# Interface mutations in a minibinder against dephospho-CoA kinase

The surface that the binder covers on dephospho-CoA kinase from Planctomycetota is largely helical, with aliphatic and aromatic side chains set among arginines and acidic residues. The binder is a 63-residue protein of four helices.

Target sequence: MSESSTTIGESPAQASRWKSGALPVVGLTGGVGGGKSAAAALLESRGAVVIDADSVGHEVLRHAEIAAQVVDRFGPRILGADQAIDRRALGRIVFDDPTARRDLEALLHPTMFEEFARTIGDAQRRADARLVVLDAAILLESNWDRACDLVVFVEAPRETRLARVQATRGWTADELDAREAAQWPVERKKSRADYVLVNDEDASCLESKVDRFVAWLEDESRCAGRPLPAPTSSDSPGAGPSPARHELRLDP

Starting binder sequence: MSFTEAFFEKVVDLEGLTKSQLEKLYDEFAVENKEEFDKISQEERRIFLELFHLLIVPPGNND

Predicted structure:
């Protein structure tokens, strides 16, 4: 039985377009209240294996080798009665001392990255997986986007984001500003994205845009080589000139 | 006492905090202490929030 002419004709290259195998690895970022969690959930329902970086951080802190290194740096006083790291005792050291904070980060991040890579590799062997999503609040700030084939920025206008956090969390505008002050400016994050997923309407619109993104990924999986197309500025509504939204341009 | 030390003391004895609850408390505290919060660099604000999540929120307590 011959291979499908679609498969052969669209991507004759011998090497995978994606770094770690047949599945693309997508880094997911976005502005506060932009809907990153909703996008992640929709992607998961479409066959994404989602890596939650916060959960990996908790897991890594329980690794015996990491725990030993943390104790070696900070002393046995951070151990609890059960000989596991007492996270609050560790907090008392690191929240008071900038050097201690950076030392803890430096101990954890390399092993967290190894765990991302391991999970990515495992996902490449799953028959039901369609992509991997690395969901990390500090994706760009930590340079963990280097594990990803592309970065998706989930965008919504500030007025929309404010309305959402007011309705779902009871935040004030000043509270939204405070959270945004702890992150890169939205324009800097967006400038690093390979695809912009515009989430400025209702949930059914986001589902459609996620479906278009997944279809675009499948088309790109048939393309040889890198770099990826530059991201577009938005998914503008209307009778646009073509389905060219699937062929976003990369802007490094 | 620094902004970060003061917030740690506010939350260290709270049990069962979810990620959303911690974030709400942090943002409220930042608003209430805006002058001190604004003196902190963006990178340090990011590192603090990362470490608060790691060290204060129990594993598996995302919401």
């Amino acid at each position: 039985m011959s291979e499908s002419s679609t498969t052969i004709g669209e991507s004759p290259a011998q090497a995978s377009r994606w770094k770690s195998g047949a599945l693309p690895v997508v880094g997911l970022t976005g502005g506060v209240g932009g809907g990153k969690s909703a996008a992640a959930a929709l992607l998961e329902s479409r066959g994404a294996v989602v890596i939650d970086a916060d959960s990996v951080g908790h897991e890594v802190l329980r690794h015996a080798e990491i725990a030993a290194q943390v104790v070696d740096r900070f002393g046995p006083r951070i151990l609890g009665a059960d000989q596991a790291i007492d996270r609050r005792a560790l907090g008392r050291i690191v929240f008071d001392d900038p050097t201690a904070r950076r030392d803890l980060e430096a101990l954890l991040h390399p092993t967290m990255f190894e765990e991302f890579a391991r999970t990515i590799g495992d996902a490449q062997r799953r028959a039901d997986a369609r992509l991997v999503v690395l969901d990390a609040a500090i994706l760009l700030e930590s340079n963990w986007d280097r594990a990803c084939d592309l970065v998706v920025f989930v965008e919504a206008p500030r007025e929309t984001r404010l309305a959402r956090v007011q309705a779902t969390r009871g935040w004030t505008a000043d509270e939204l500003d405070a959270r945004e002050a702890a992150q890169w400016p939205v324009e800097r994050k967006k400038s690093r994205a390979d695809y912009v997923l515009v989430n400025d309407e209702d949930a059914s619109c986001l589902e459609s845009k996620v479906d278009r993104f997944v279809a675009w990924l499948e088309d790109e999986s048939r393309c040889a080589g890198r770099p990826l197309p530059a991201p577009t500025s938005s998914d503008s509504p209307g009778a646009g000139p073509s389905p060219a939204r699937h062929e976003l341009r990369l802007d490094p | 006492m620094s902004f970060t030390e003061a917030f740690f003391e506010k939350v260290v004895d709270l049990e069962g905090l979810t990620k959303s609850q911690l974030e709400k408390l942090y943002d409220e505290f930042a608003v209430e202490n805006k002058e001190e919060f604004d003196k902190i660099s963006q990178e340090e604000r990011r590192i603090f929030l990362e470490l608060f999540h790691l060290l204060i929120v129990p594993p598996g307590n995302n919401d």

All structures and binding effects here are computed, not measured, and may be mistaken. Each mutant carries two mutations in the binder and is compared with the parent sequence, meaning the best design up to that point.

## p.Asp27Gly and p.Ala30Gly

The predicted affinity of the p.Asp27Gly, p.Ala30Gly mutant decreases sharply. In the parent, binder Asp27 forms a salt bridge with target Arg179, while binder Ala30 only grazes target Ala178. The mutant cannot be placed reliably, so its contacts are unknown. Two glycines may destabilize helix 2, in addition to removing the bridge.

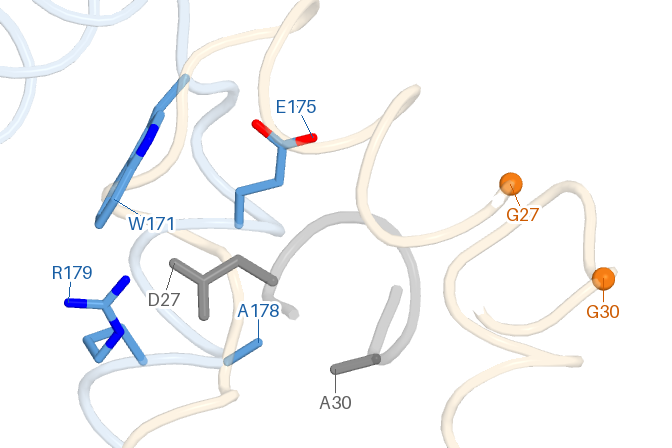
The p.Asp27Gly, p.Ala30Gly mutant is overlaid on the parent pose, with old side chains gray, new residues orange and target Trp171, Glu175, Ala178 and Arg179 blue. Only one of the repeated predictions is pictured each time, with dashes for its possible hydrogen bonds; the description keeps to bonds found in a majority of the models.

## p.Glu5Asp and p.Glu44Lys

One would expect the p.Glu5Asp, p.Glu44Lys mutant to bind much more weakly than the parent sequence. Binder Glu44 pairs with target Arg101 and Arg102, whereas lysine finds no lasting partner. Shortening binder residue 5 withdraws it from target Asp96. Charge reversal beside the arginines is the likelier cause, although it is not tested alone.

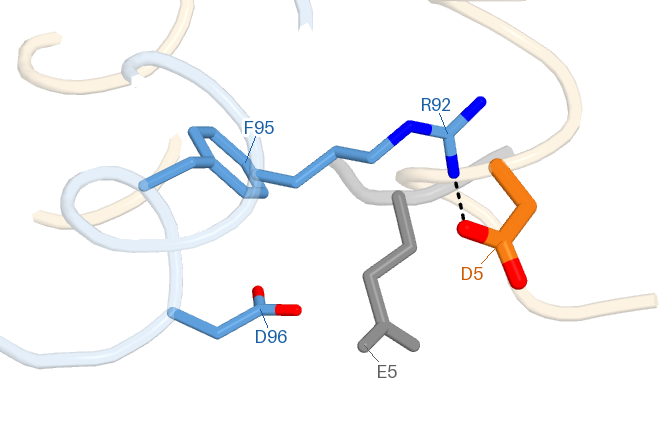
The p.Glu5Asp site is shown with target Arg92, Phe95 and Asp96.

## p.Glu50His and p.Leu55Phe

Should p.Glu50His and p.Leu55Phe be introduced, recognition of the target is predicted to deteriorate severely. Binder residue 50 loses its hydrogen bond to target His109. The phenylalanine newly reaches target Gly91, Val94 and Leu104, but gives up the leucine's backbone hydrogen bond to target Arg87. The binder also shifts, suggesting that the ring is too bulky for the original fit.

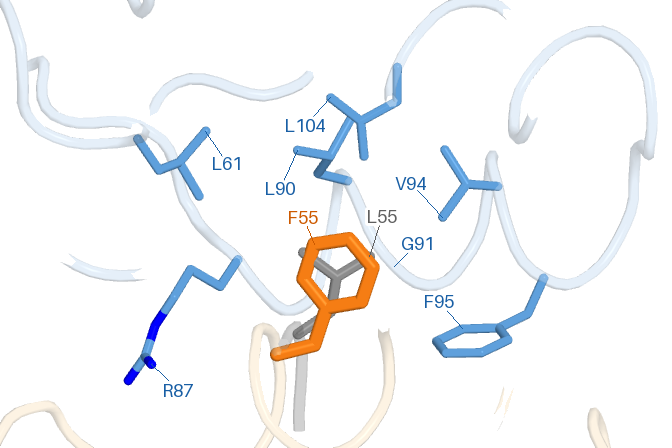
The p.Leu55Phe site is shown with target Arg87, Leu90, Val94, Phe95 and Leu104.

## p.Gln42Thr and p.Phe52Asn

The computed affinity of the p.Gln42Thr, p.Phe52Asn mutant falls steeply. In the parent, binder Gln42 hydrogen-bonds to the backbone of target Gln183, and binder Phe52 rests against target Phe95. No dependable arrangement emerges for the mutant. Threonine may be too short for the hydrogen bond, and asparagine too small and polar to replace the ring.

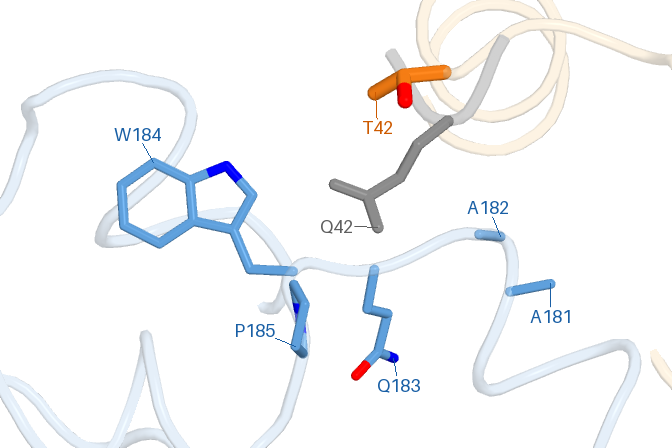
The p.Gln42Thr site, overlaid on the parent pose, is shown with target Ala182, Gln183 and Trp184.

## p.Val31Ala and p.Leu54Gln

One would expect the p.Val31Ala, p.Leu54Gln mutant to bind far less tightly than the parent sequence. Binder Val31 lies against target Asp174 and Glu175, and binder Leu54 against target Gly57, His58 and Leu61. The mutant's position is uncertain, but trimming one nonpolar side chain and making the other polar plausibly loosens both patches.

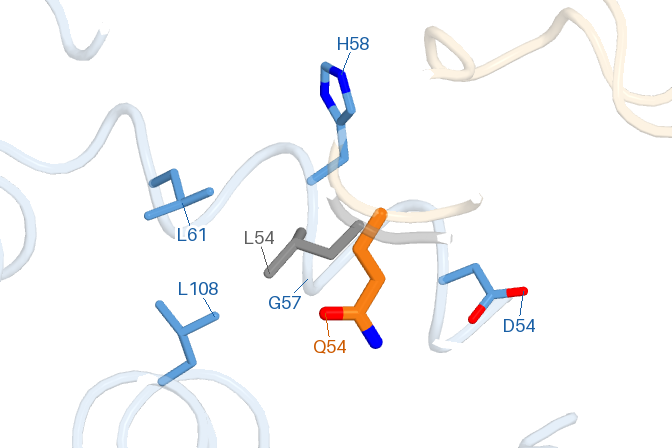
The p.Leu54Gln site is shown with target Gly57, His58, Leu61 and Leu108.

## p.Lys19Ala and p.Glu43Asp

Should p.Lys19Ala and p.Glu43Asp be introduced, recognition is predicted to continue essentially unaltered. Binder residue 19 loses its salt bridge with target Asp54, and binder residue 43 its bridge with target Arg102. These ion pairs appear dispensable, perhaps because water competes effectively for the charges. The parent sequence is retained.

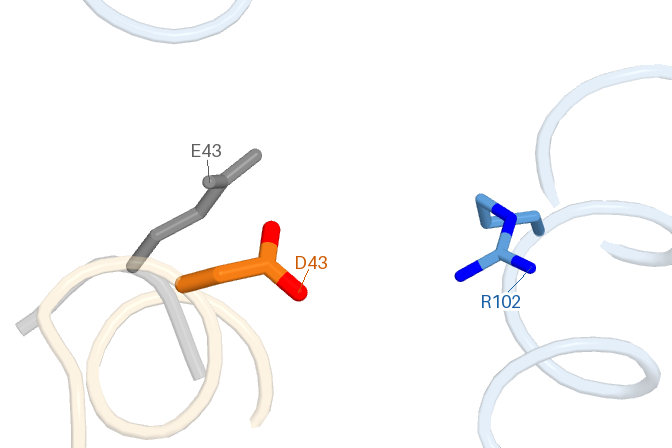
The p.Glu43Asp site is shown with target Arg102.

## p.Glu28Asp and p.Ile47Glu

The modelled affinity of the p.Glu28Asp, p.Ile47Glu mutant decreases. Binder residue 28 stays near the like charge of target Glu175 but no longer packs against it. Binder residue 47 exchanges contact with target Arg101 for a salt bridge with Arg102, while bringing its new carboxylate close to target Glu105. Repulsion and lost nonpolar contact may outweigh the bridge.

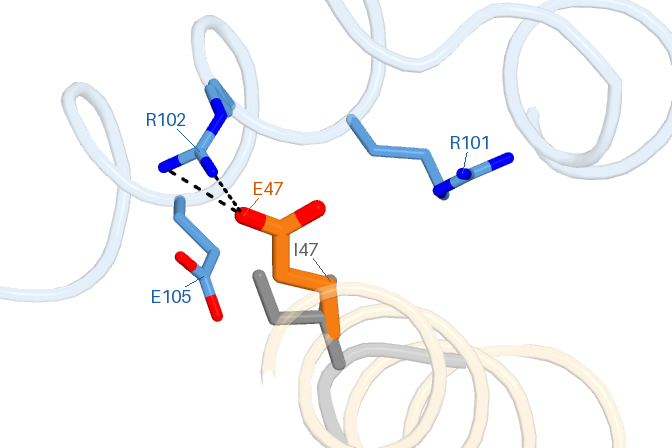
The p.Ile47Glu site is shown with target Arg101, Arg102 and Glu105.

## p.Asp27Val and p.Glu50Phe

One would expect the p.Asp27Val, p.Glu50Phe mutant to bind more tightly, and it becomes the parent sequence. Binder Val27 forfeits the salt bridge with target Arg179 but nestles among target Trp171, Glu175, Ala178 and Arg179. Binder Phe50 replaces a carboxylate near target Glu105 with a ring that meets target Glu105, Leu108, His109 and Met112. Broader nonpolar contact at either position could explain the gain.

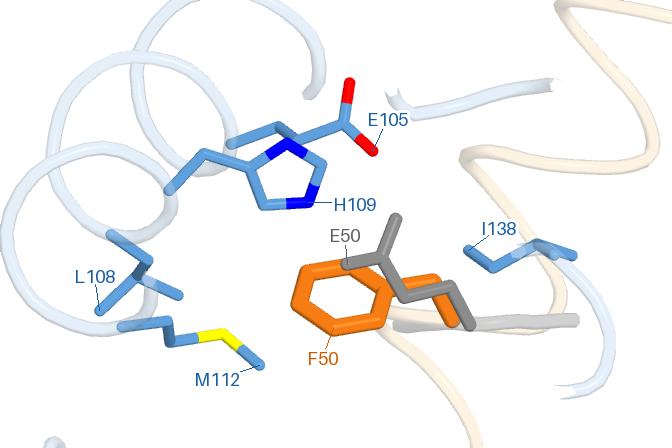
The p.Glu50Phe site is shown with target Glu105, Leu108, His109, Met112 and Ile138.

## p.Lys24Val and p.Val31His

Should p.Lys24Val and p.Val31His be introduced, recognition is expected to deteriorate. Binder Lys24 hydrogen-bonds to the backbone of target Gly170 and pairs with target Glu175; valine can do neither and keeps only the contact with target Trp171. Binder His31 merely brushes target Asp174 and Glu175, against which its predecessor sits closely. Either loss may contribute.

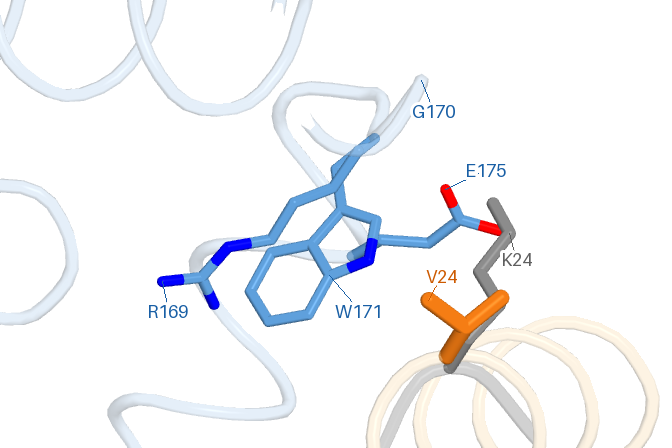
The p.Lys24Val site is shown with target Arg169, Gly170, Trp171 and Glu175.

## p.Val27Ser and p.Leu51Tyr

The predicted affinity of the p.Val27Ser, p.Leu51Tyr mutant declines. Binder Ser27 hydrogen-bonds to the backbone of target Glu175 but relinquishes target Trp171, Ala178 and Arg179. Binder Tyr51 keeps the leucine's neighbours and adds hydrogen bonds to the target backbone at Arg101 and Glu105. The new bonds apparently fail to repay the lost packing or the cost of removing polar groups from water.

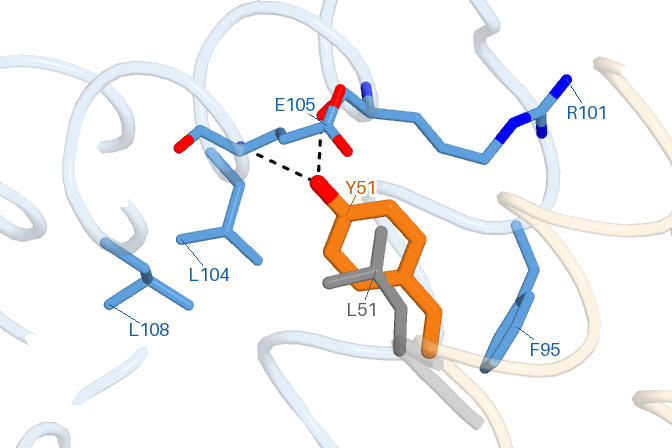
The p.Leu51Tyr site is shown with target Phe95, Arg101, Leu104 and Glu105.

## p.Phe8Gln and p.Pro59Tyr

One would expect the p.Phe8Gln, p.Pro59Tyr mutant to bind more weakly than the parent sequence. Binder Phe8 covers target Gly91, Arg92 and Phe95, and glutamine trades part of that packing for hydrogen bonds to the target backbone. Binder Tyr59 extends beyond target His58 to Arg62 and Arg87, while binder Leu55 loses its backbone bond to that Arg87. Either the missing ring at position 8 or this disturbance could be responsible.

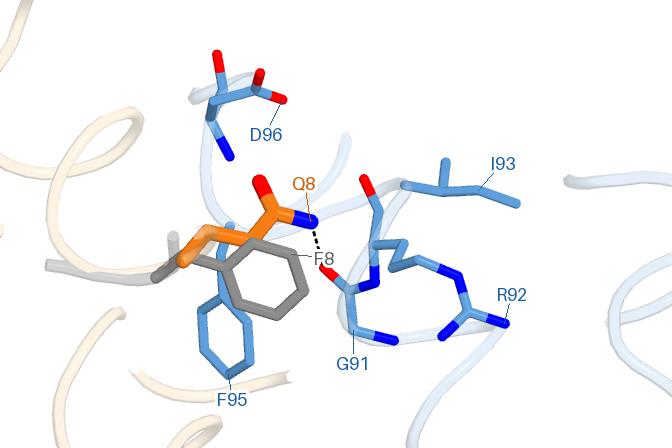
The p.Phe8Gln site is shown with target Gly91, Arg92 and Phe95.

## p.Val27His and p.Leu55Gln

Should p.Val27His and p.Leu55Gln be introduced, recognition is predicted to deteriorate greatly. Binder His27 touches the same residues as valine. Binder Gln55, however, leaves target Leu90 and Phe95 for His58 and the backbone of Asp54, and binder Phe8 loses contact with target Gly91 and Arg92. Vacating the leucine's hydrophobic site seems the more probable cause, though the histidine cannot be excluded.

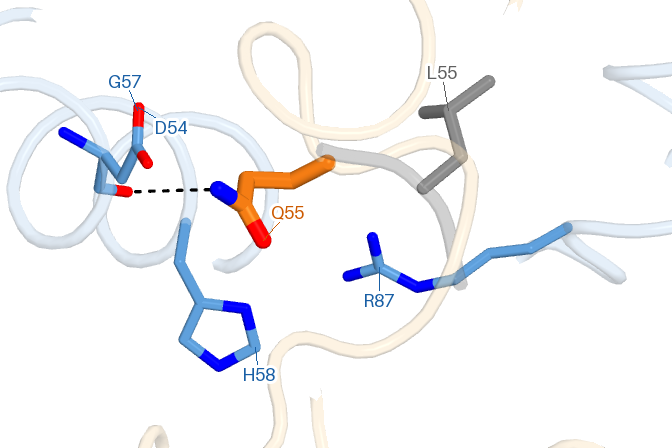
The p.Leu55Gln site is shown with target Asp54, Gly57, His58 and Arg87, with the parent overlaid on the mutant pose.

## p.Leu54Val and p.Pro58Glu

The computed affinity of the p.Leu54Val, p.Pro58Glu mutant is roughly maintained, and the parent sequence stands. Binder Val54 still meets target Gly57 and Leu61 but loses His58. Binder residue 58, previously a marginal contact, gains a salt bridge with target Arg87. The effects may both be small, or they may cancel.

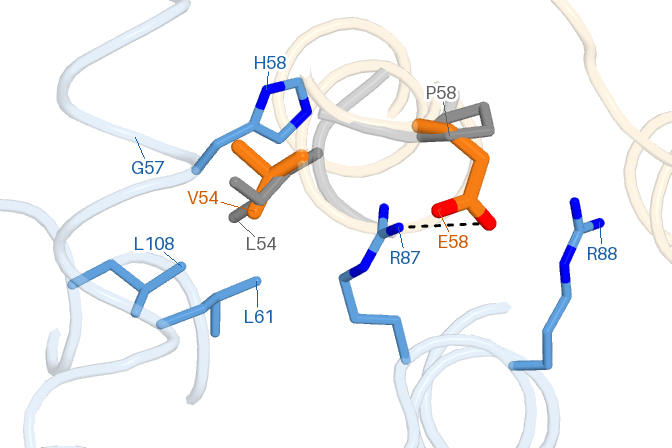
The p.Leu54Val and p.Pro58Glu sites are shown with target Gly57, His58, Leu61 and Arg87.

## p.Thr4Phe and p.His53Leu

One would expect the p.Thr4Phe, p.His53Leu mutant to bind about as tightly as the parent sequence, which is kept. Binder residue 4 only skims target Phe95 and Arg101 with either side chain. Binder residue 53 gives up target Asp54 for a glancing contact with His58. Neither side chain appears to contribute much in this background.

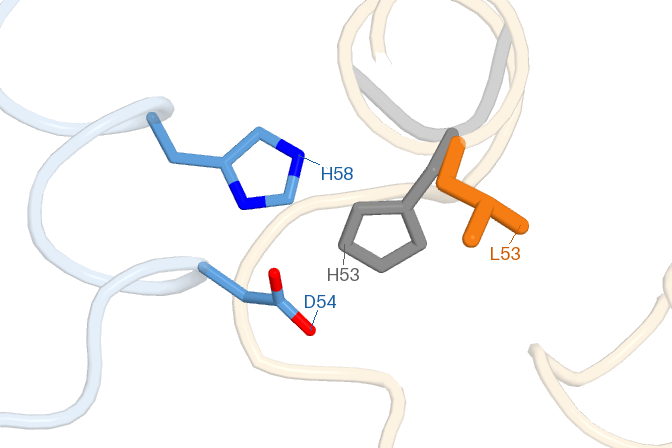
The p.His53Leu site is shown with target Asp54 and His58.

## p.Phe37Tyr and p.Pro59Asp

Should p.Phe37Tyr and p.Pro59Asp be introduced, recognition is predicted to improve, and both are carried into the parent sequence. Binder Tyr37 stays against target Ala178 and adds a hydrogen bond to its backbone, which a phenylalanine ring cannot make. Binder Asp59 keeps the proline's contact with target His58, hydrogen-bonds to it and pairs with target Arg62. Both add polar interactions at existing contacts, and either may account for the gain.

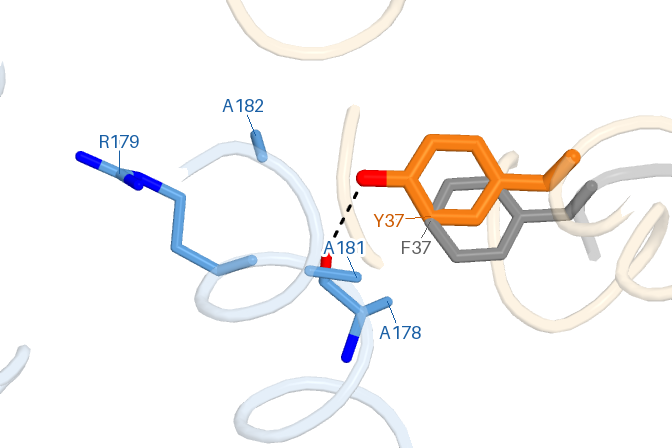
The p.Phe37Tyr site is shown with target Ala178, Arg179, Ala181 and Ala182.

## p.Tyr37Phe and p.Phe50Glu

The modelled affinity of the p.Tyr37Phe, p.Phe50Glu mutant decreases. Both mutations restore starting residues. Binder residue 37 loses its hydrogen bond to target Ala178, while binder residue 50 abandons target Leu108, His109 and Met112 and returns a negative charge beside target Glu105. This mutant alone cannot apportion the loss.

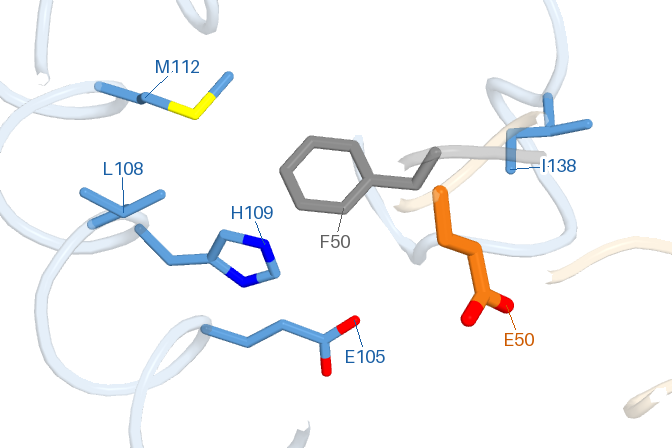
The p.Phe50Glu site is shown with target Glu105, Leu108, His109, Met112 and Ile138.

## p.Phe8Leu and p.Tyr26Arg

One would expect the p.Phe8Leu, p.Tyr26Arg mutant to bind more weakly than the parent sequence. Binder Leu8 keeps target Arg92 and reaches Asp96, but no longer covers Gly91 or Phe95, and nearby binder Thr4 trades its hydrogen bonds to target Phe95 and Arg101 for one to Asp96. Binder Tyr26 rests against target Arg179, whereas arginine sets a like charge beside it. The poorer fit of helix 1, the repulsion, or both may explain the decline.

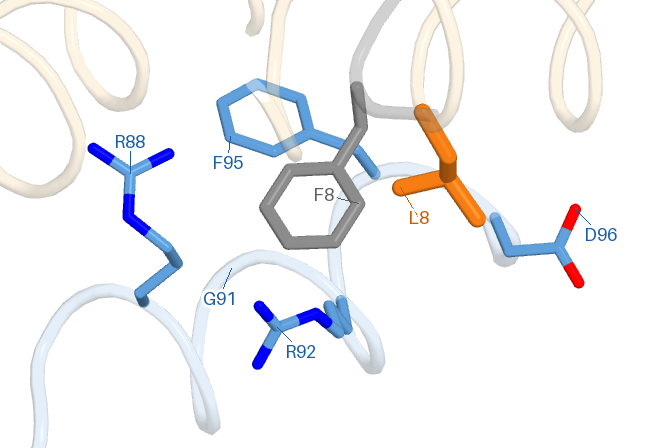
The p.Phe8Leu site is shown with target Arg88, Gly91, Arg92, Phe95 and Asp96.

## p.Phe50Glu and p.Asp59Pro

Should p.Phe50Glu and p.Asp59Pro be introduced, recognition is predicted to continue much as before, and the parent sequence remains in place. Binder Glu50 again loses target Leu108 and Met112, but here hydrogen-bonds to target His109. Binder Pro59 lacks the aspartate's polar links to target His58 and Arg62, while binder Glu23 regains a salt bridge with target Arg179.

The contacts do not fully explain why so little changes. Comparison with the p.Tyr37Phe, p.Phe50Glu mutant suggests that binder Tyr37 matters more than Asp59. The tolerance of glutamate also cautions against crediting binder Phe50 rather than Val27 for their joint gain.

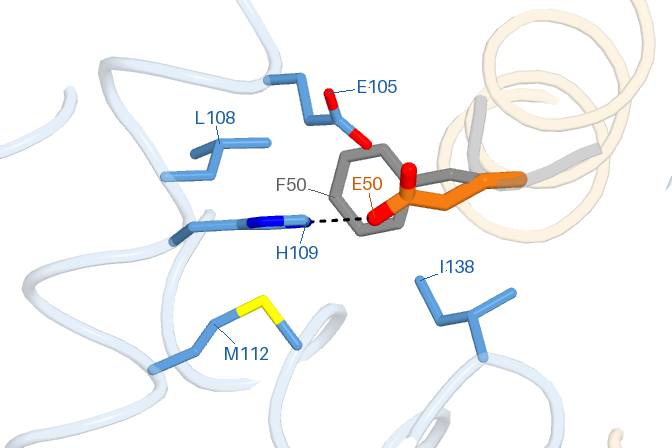
The p.Phe50Glu site of this mutant is shown with target Glu105, Leu108, His109, Met112 and Ile138.

## The design with p.Asp27Val, p.Phe37Tyr, p.Glu50Phe and p.Pro59Asp

The best design overall differs from the starting sequence by these four mutations. It is predicted to bind far more tightly than the start, and its interface is modelled with confidence.

Final binder sequence: MSFTEAFFEKVVDLEGLTKSQLEKLYVEFAVENKEEYDKISQEERRIFLFLFHLLIVPDGNND

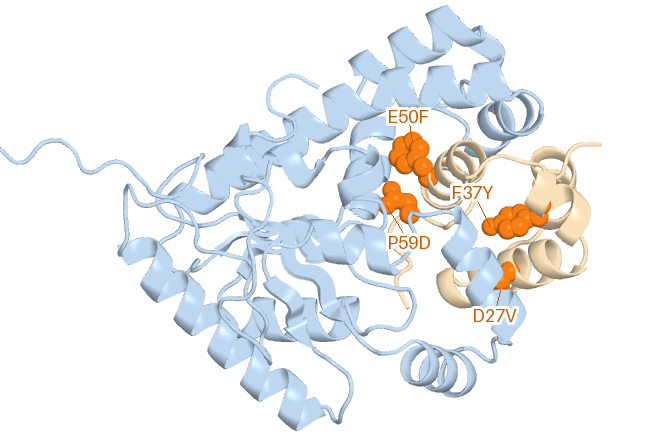
The whole complex is shown with the target pale blue, the binder pale orange and binder Val27, Tyr37, Phe50 and Asp59 as orange spheres.

Because the mutations come in pairs, preferences at single positions remain inferences. The predictions favor an interface centred on binder helix 4, with aliphatic side chains at positions 47, 51, 54 and 55 against target Leu61, Leu90, Phe95, Arg101 and Leu104, and an acid at position 44 facing target Arg101 and Arg102. Around this core they favor a phenylalanine at binder position 8 over target Phe95, a lysine at 24 paired with target Glu175, compact nonpolar residues at 27 and 31, and a tyrosine at 37 bonded to the backbone of target Ala178. Binder Phe50 and Asp59 suit their surroundings but appear replaceable, and positions 4, 19, 43, 53 and 58 tolerate the changes tried.

The predictions disfavor glycines in binder helix 2, polar residues at positions 8, 52, 54 and 55, a bulky ring at 55, and new charges at 26, 44 or 47 that confront a like charge on the target.